Mutating a minibinder against an AraC family regulator

The target is an AraC family transcriptional regulator from Bacillaceae, possibly just one domain of it: MNYKIIQEEAFVIIGKGFRVSMENGENNKKIPLLWKESNQNGFSEALAKQAGDLGLLGVCLDFNHQENEFTYFIGAEKTTEHFLPDWELRKIPAATWAVFESIGPMPDTIQQVWKNIYSEWFPSTGYEHANGPEFESYSEGDPNSEDYRAEVWIPIIKK

The starting design is a 66-residue minibinder: KEYRLKLNGGRLDVIVDGELAKRFSFPGAPRIFSSDKEFSLDDELDEDEEIIKNYFEKVIKPKLEN

Predicted complex (target, then binder):
């Protein structure tokens, strides 16, 4: 499993957040629909026009374990001072990141990367999840391609 | 004692002899599993249950021993 460890300063993302339940796999049903709608209504295209080097982002943050919920934020790095009035700004805090590459067709490839992270990587390393925002970074191109690239970014601390 | 694990979203419950003993966070679980899980540690486990058990034993359980 290929990975790298990166220290990054805090940065700002823009986009839209959606409250998502983790109960009974609700997140696995809702998130694909949010992306489908975002692709159909022009939101993802508008984000891509000002996206930074990380491309489009699917961010999980504001976890509430008592209510079993989190905010799913569809966004991009803020690269301009001009943005649409109904878009939201969120800060991703400074963190040490574990970054894992996904190369292959979506969604199966990135789902397997997540599975391997928790079945192999975390159990075999001295790192823990830092309990901050985590995200997926998506490249342009055909998500059905064997060459499609995405990344998984997980904030970590040493145990 | 009889040990069961119950996974609901990002919550992992350790149940001992039918009673909730401890509750933990499993941050990656919502990314990996499409449904809630509950099983005994002594059961014959499917692939997903093995992942949950291994994460508990390697990552969570050592924290309890400190």
């Amino acid at each position: 499993m290929n990975y790298k460890i990166i220290q990054e300063e805090a940065f700002v993302i823009i986009g839209k957040g959606f409250r998502v339940s983790m109960e009974n796999g609700e997140n696995n049903k809702k998130i694909p629909l949010l992306w489908k709608e975002s692709n159909q209504n022009g939101f993802s295209e508008a984000l891509a026009k000002q996206a930074g080097d990380l491309g489009l982002l699917g961010v999980c943050l504001d976890f509430n374990h008592q209510e079993n919920e989190f905010t799913y934020f569809i966004g991009a790095e803020k690269t301009t001072e001009h943005f649409l009035p109904d878009w939201e700004l969120r800060k991703i805090p400074a963190a040490t990141w574990a970054v894992f590459e996904s190369i292959g067709p979506m969604p199966d490839t990135i789902q397997q990367v997540w599975k391997n992270i928790y079945s192999e990587w975390f159990p075999s390393t001295g790192y823990e999840h830092a309990n901050g925002p985590e995200f997926e970074s998506y490249s342009e191109g055909d998500p059905n391609s064997e060459d499609y690239r995405a990344e998984v970014w997980i904030p970590i601390i040493k145990k | 004692k009889e040990y069961r694990l119950k996974l609901n979203g990002g919550r992992l419950d350790v149940i001992v002899d039918g009673e909730l003993a401890k509750r933990f966070s499993f941050p990656g679980a919502p990314r990996i599993f499409s449904s809630d899980k509950e099983f005994s540690l002594d059961d014959e486990l499917d692939e997903d249950e093995e992942i949950i058990k291994n994460y508990f034993e390697k990552v969570i359980k050592p924290k309890l021993e400190n």

The site includes the target's loop residues M22 to G25, F63, H65, Q66 and N68, and its helical residues N27, N28, W114, K115, Y118, S119, F122 and P123. Target strands contribute C60, F70, E128, H129, E134 and E136. Every structure and every verdict on binding here comes from computation, with no experiment behind it. Each variant makes one binder mutation in the current lead, the best design so far, and is compared with it.

What does R11L do in the binder's second strand?

Prediction: It ranks worse. Arginine hydrogen-bonds to the backbone of target Q66, which a leucine side chain cannot do. Losing that bond may matter, but the variant's pose is too uncertain to say.

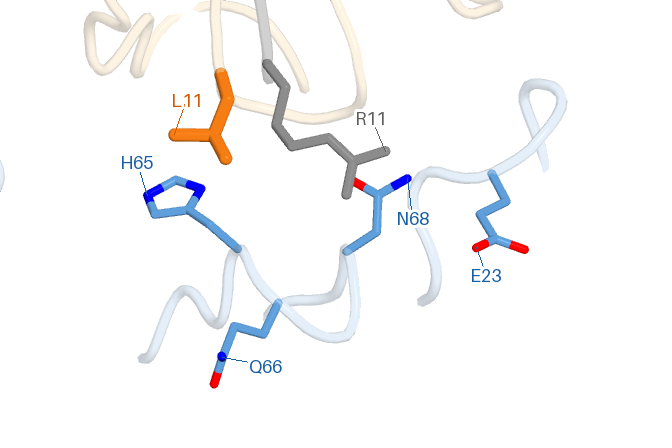
R11L near target E23, H65, Q66 and N68, with the old side chain gray, the new one orange and target residues blue. Only one of the repeated predictions is pictured each time, with dashes for its possible hydrogen bonds; the text counts only contacts that most of the models share.

How does S34A fare in a binder loop?

Prediction: Predicted binding is essentially unchanged. Serine only grazes target N24, G25 and N28, and alanine still grazes G25 and N28. Binder F33 loses a backbone hydrogen bond to N28 at no evident cost. The hydroxyl seems dispensable, and the starting design stays.

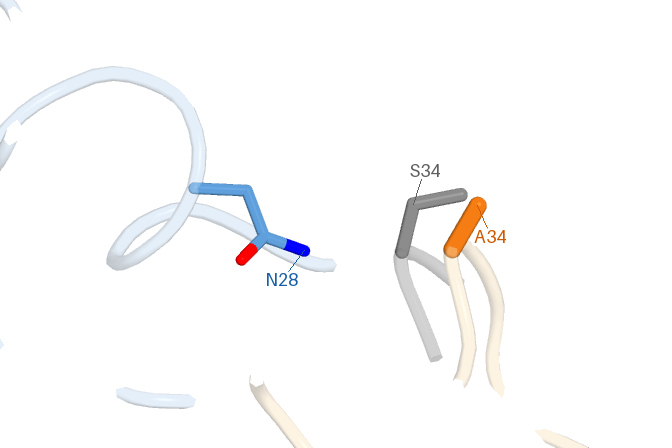
S34A beside target N28.

What about S25I, in the binder's third strand?

Prediction: It comes out ahead and becomes the current lead. Serine hardly reaches target H65, whereas isoleucine rests against it, plausibly giving the ring a nonpolar partner. Binder R11 also settles against H65, and binder D36 against target N24.

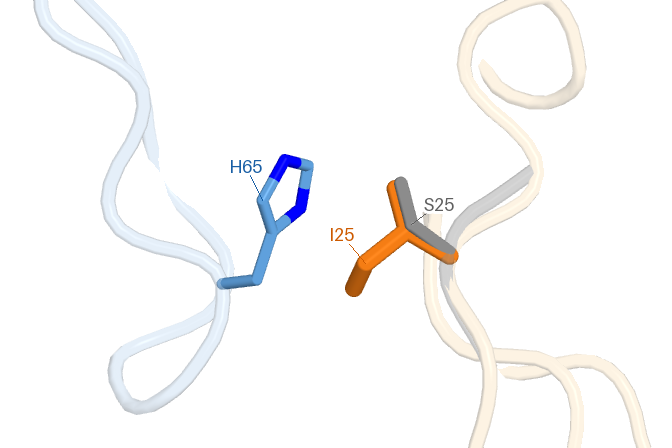
S25I beside target H65.

Does K58R, in the binder's helix, make a difference?

Prediction: It is a predicted loss. Both positive side chains lie against target P123, but binder Y55 and V59 lose contact with target F122, and binder R11 with target N68. The broader tip of arginine may shift how the helix sits.

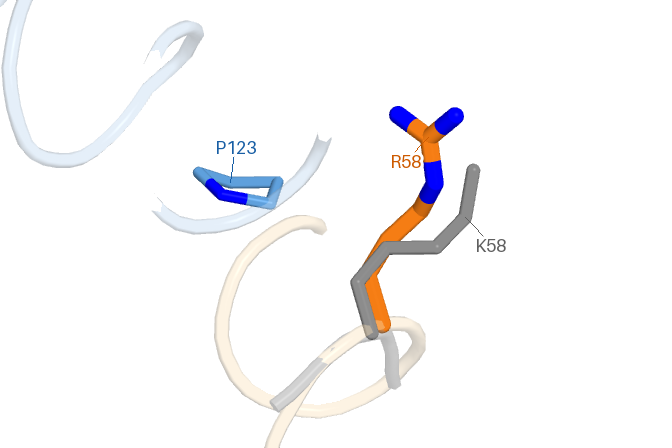
K58R beside target P123.

Back in the third strand, what follows from I25M?

Prediction: The variant is inferior by the score. Methionine still meets target H65, but binder R11 loses its packing with target H65 and N68, and binder D36 with target N24. Gains elsewhere, including binder P30 against target F70, do not compensate. Branched, stiffer isoleucine may organize this patch better.

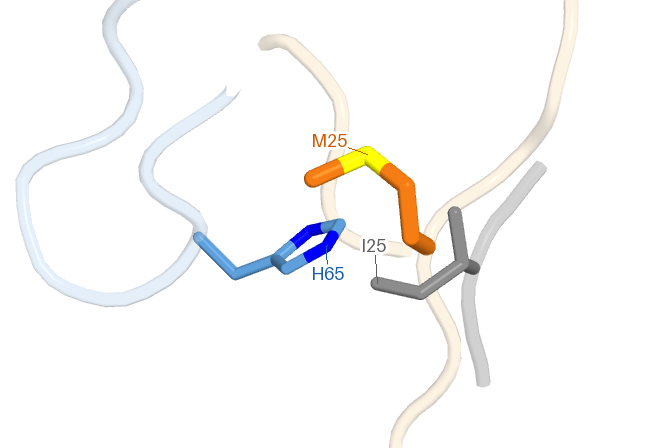
I25M beside target H65.

How does the binder's helix take Y55M?

Prediction: Predicted binding is reduced. Tyrosine lies against target Y118 and F122. Methionine keeps both and reaches target P123, while binder V59 loses F122. A flat ring probably fits these aromatic neighbors better than a flexible chain.

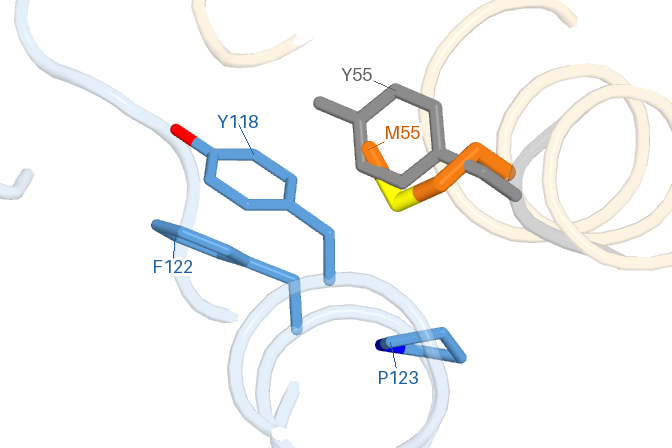
Y55M among target Y118, F122 and P123.

What happens when E47R reverses a charge in that helix?

Prediction: The ranking hardly moves, and the current lead stays. Glutamate only brushes target K115, and arginine only brushes target Q112. Neither is much engaged here, which may be why the reversal matters so little.

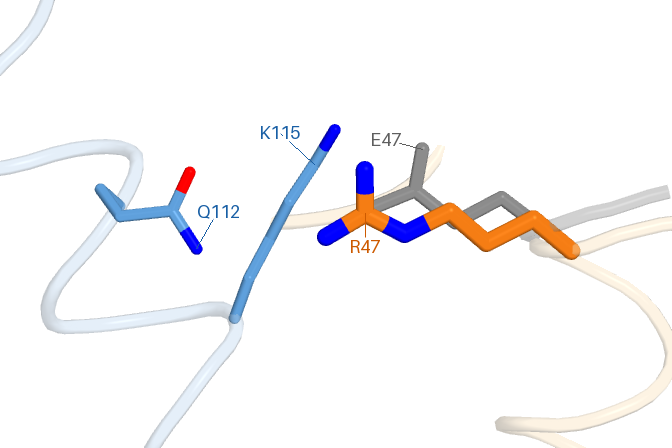
E47R near target Q112 and K115.

What comes of shortening a loop side chain with I32V?

Prediction: It comes out behind. Valine touches the same target residues as isoleucine, W114, K115 and Y118, but with one less carbon it may fill the space less well. Binder V59 also loses target F122, and new contacts from binder G10, P30 and R31 do not make up the difference.

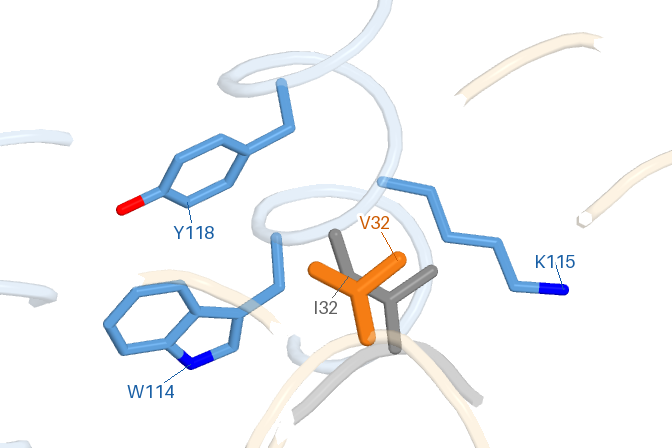
I32V among target W114, K115 and Y118.

Where does N8I, in the binder's first strand, land?

Prediction: It ranks about level and is not kept. Asparagine's hydrogen bonds to target E23 and N68 give way to isoleucine lying against E23. Binder R11 loses packing with target H65 and N68, while binder D36 escapes the like charge of E23. These effects may cancel.

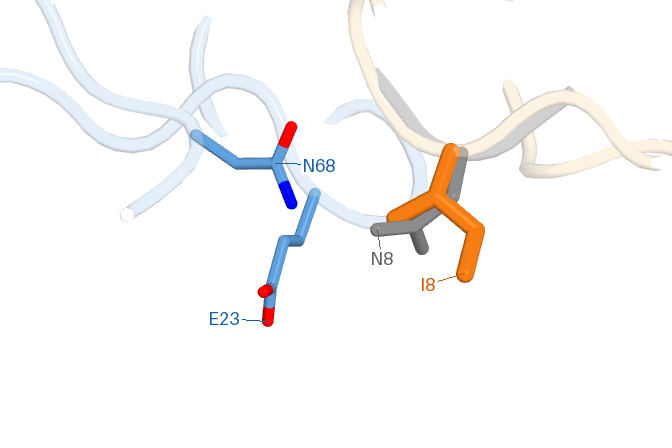
N8I near target E23 and N68.

And R11Q, which puts a neutral polar group in the second strand?

Prediction: The predicted loss is large. In the current lead, arginine hydrogen-bonds to the backbone of target H65 and Q66 and lies against H65 and N68. Glutamine can donate hydrogen bonds but may lack the reach or charge. With no reliable pose for the variant, that remains an inference.

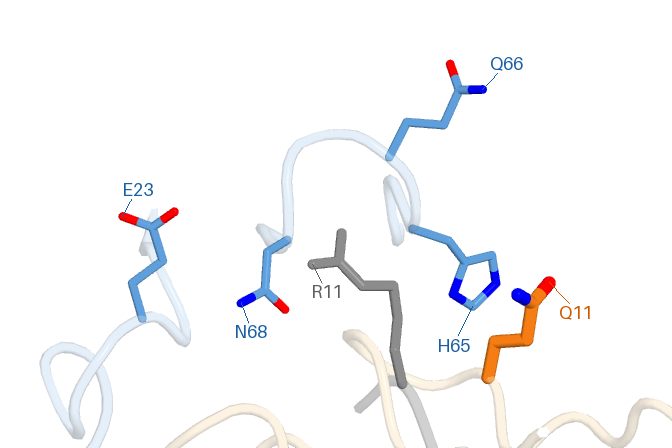
R11Q near target E23, H65, Q66 and N68.

What does a larger ring do in the helix, with Y55W?

Prediction: It ranks worse. Where tyrosine nestles against target Y118 and F122, tryptophan only skims target Y118 and P123, and binder V59 loses F122 too. Taken with methionine, this suggests that the patch favors tyrosine's particular size and shape.

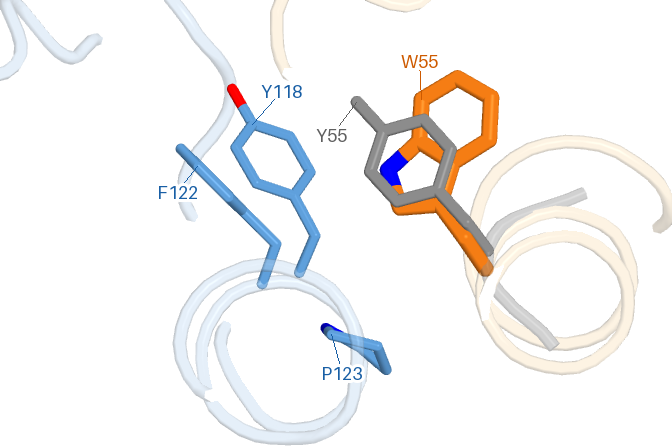
Y55W among target Y118, F122 and P123.

How does G9Q fare in the loop between the binder's first two strands?

Prediction: It falls far behind, and the complex cannot be modelled with confidence. Glycine makes only glancing contact with target M22 and N68, so lost contacts explain little. The turn may need glycine's backbone freedom, or may have no room for a side chain.

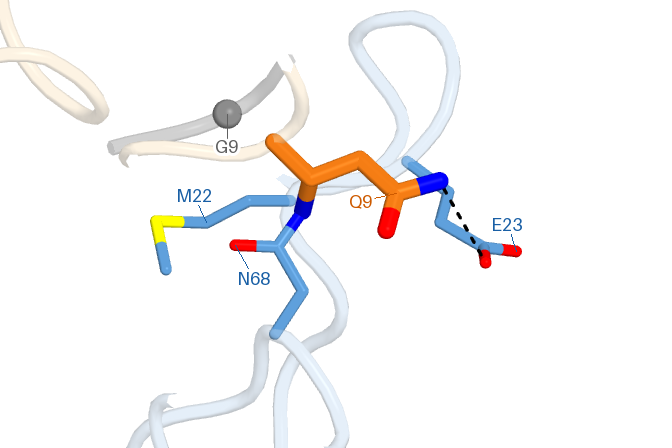
G9Q near target M22, E23 and N68.

What is the effect of K63Y, late in the binder's helix?

Prediction: Predicted binding is reduced. Lysine's salt bridge with target E128 becomes a hydrogen bond from tyrosine, and binder Y55 and V59 both lose target F122. Giving up the charge pair may loosen this end of the helix.

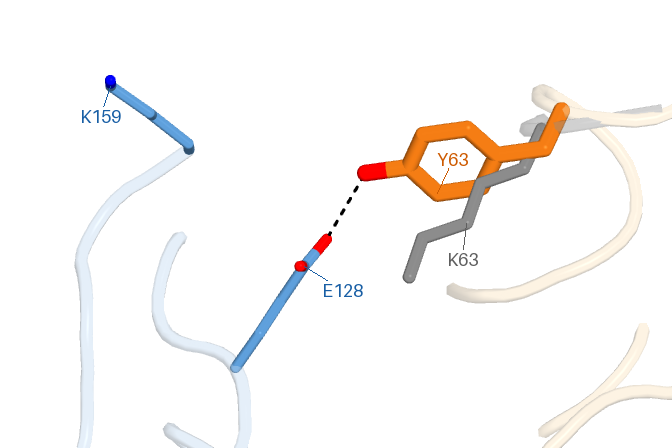
K63Y near target E128 and K159.

In the first strand again, what does N8T bring?

Prediction: It is a predicted gain, and T8 joins I25 in the current lead. Asparagine's hydrogen bonds to target E23 and N68 are replaced by a backbone bond to N68. Binder D36 leaves the like charge of E23, though that also happens with N8I. Meanwhile binder R11 loses N68, and binder D48 its salt bridge with target K115. The contacts do not clearly explain the gain.

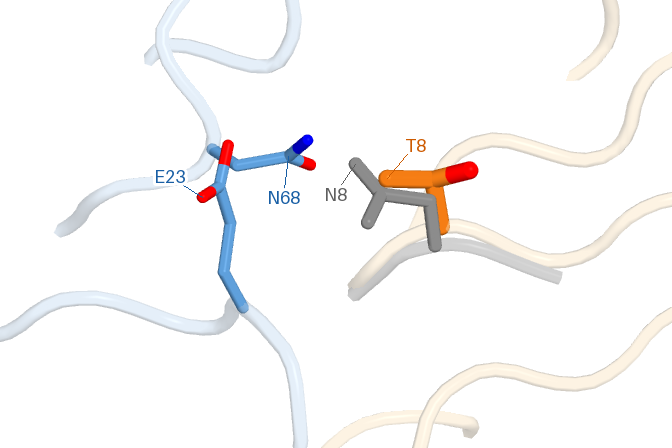
N8T near target E23 and N68.

What about a longer chain in the loop, with I32M?

Prediction: It is far inferior by the score. Methionine keeps isoleucine's contacts with target K115 and Y118, and adds target W114 and a backbone hydrogen bond to target Q111. However, binder R11 loses its bond to target Q66, and binder D36 loses a bond and packing with target N24. Accommodating the longer chain may displace the binder elsewhere.

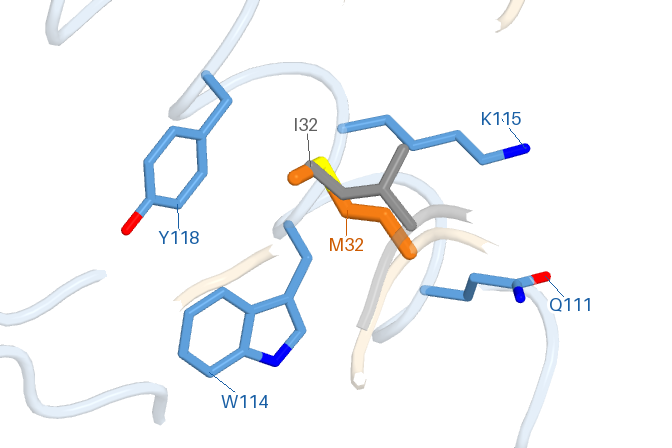
I32M among target Q111, W114, K115 and Y118.

How does an aromatic side chain do in the second strand, with R11Y?

Prediction: It ranks far worse, with no trustworthy pose. Arginine lies along target H65 and bonds to the backbone of H65 and target Q66. Leucine, glutamine and tyrosine all fall short, suggesting that this loop favors a long, positive hydrogen-bond donor.

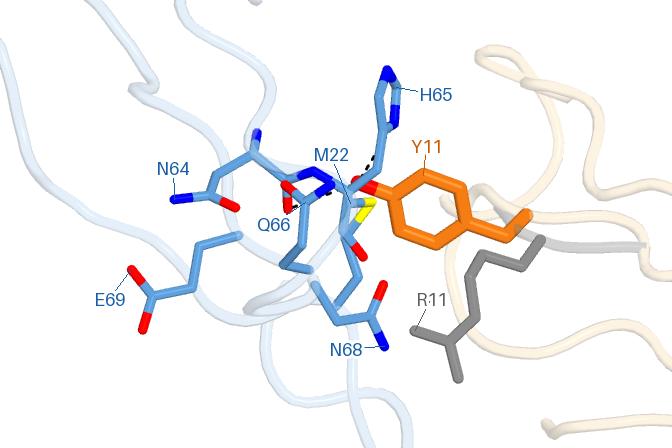
R11Y near target M22, N64, H65, Q66, N68 and E69.

What follows when G28D adds an acid to a binder loop?

Prediction: Predicted binding is sharply reduced. Glycine scarcely contacts target Y118. Aspartate hydrogen-bonds to it and presses against both Y118 and target W114, but sits close to the negative target E134. Binder F33 and D36 also lose hydrogen bonds to target N28 and N24, respectively. Repulsion and crowding probably outweigh the new contacts.

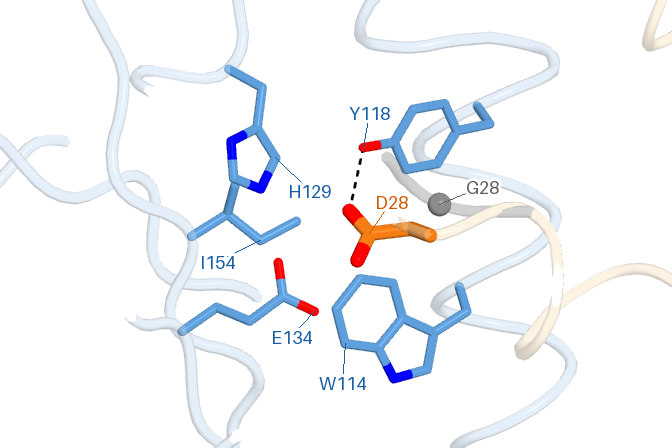
G28D among target W114, Y118, H129, E134 and I154.

What does R31F do in the same loop?

Prediction: It comes out far behind. Arginine lies against target W114 and forms salt bridges with target E134 and E136. Phenylalanine keeps W114 and reaches target C60 and F70, but offers the acids no countercharge, the likely cost.

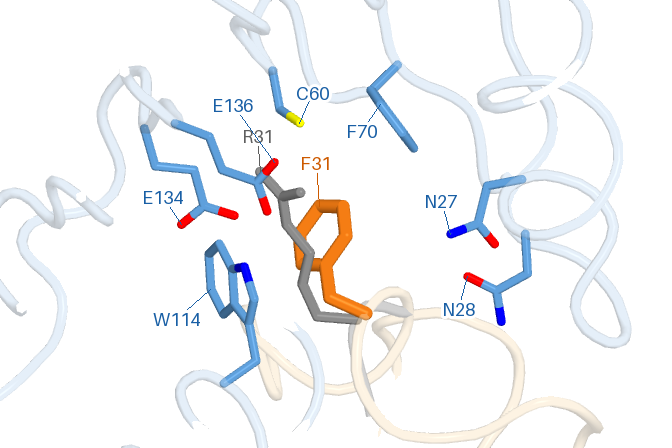
R31F among target N27, N28, C60, F70, W114, E134 and E136.

And next door, what does P30Y do?

Prediction: It is superior by the score and is kept. Proline touches target M22 and makes a backbone hydrogen bond to target N27. Tyrosine retains both, packs against target N27, C60, F63, F70 and E134, and hydrogen-bonds to E134. Filling this largely nonpolar pocket apparently outweighs the loss of binder R31's salt bridge to E134, binder I32's contact with target Y118 and binder F33's bond to target N28.

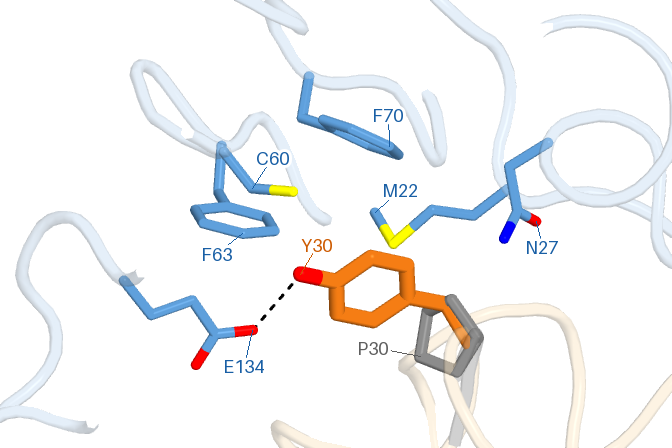
P30Y among target M22, N27, C60, F63, F70 and E134.

The best design carries N8T, S25I and P30Y. It ranks far better than the start in the prediction, and its interface is modelled with confidence.

Its sequence is: KEYRLKLTGGRLDVIVDGELAKRFIFPGAYRIFSSDKEFSLDDELDEDEEIIKNYFEKVIKPKLEN

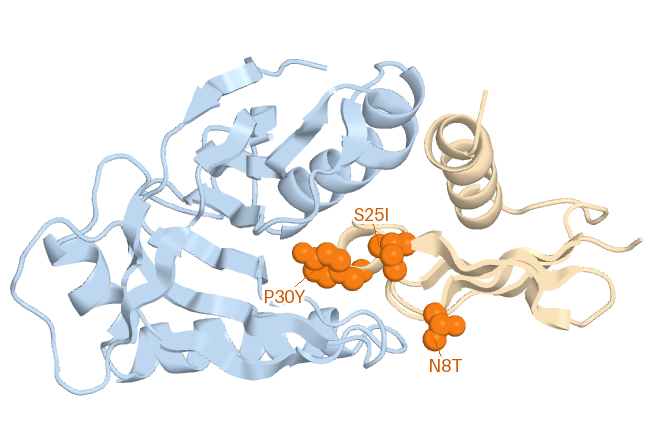
The final complex, with the target pale blue, the binder pale orange and side chains that differ from the start as orange spheres.

What, then, does this target want from a binder? In the central loop, the predictions favor tyrosine at binder position 30, filling the pocket by target C60, F63 and F70 and bonding to E134. Beside it they favor arginine at 31, paired with target E136, and isoleucine at 32, against target W114 and K115.

Along the target's H65 to N68 loop, they favor arginine at binder position 11 for backbone hydrogen bonds, isoleucine at 25 for packing and threonine at 8. In the binder's helix, they favor tyrosine at 55 against target Y118 and F122, lysine at 58 against target P123 and lysine at 63 opposite target E128.

The predictions argue against removing the positive charge at binder positions 11, 31 or 63, shortening or lengthening the side chain at 32, and replacing the glycines at 9 and 28 with glutamine and aspartate, respectively. Positions 34 and 47 tolerate the mutations tried. Added contacts alone are a poor guide, since several variants gain them locally, lose others elsewhere and rank worse.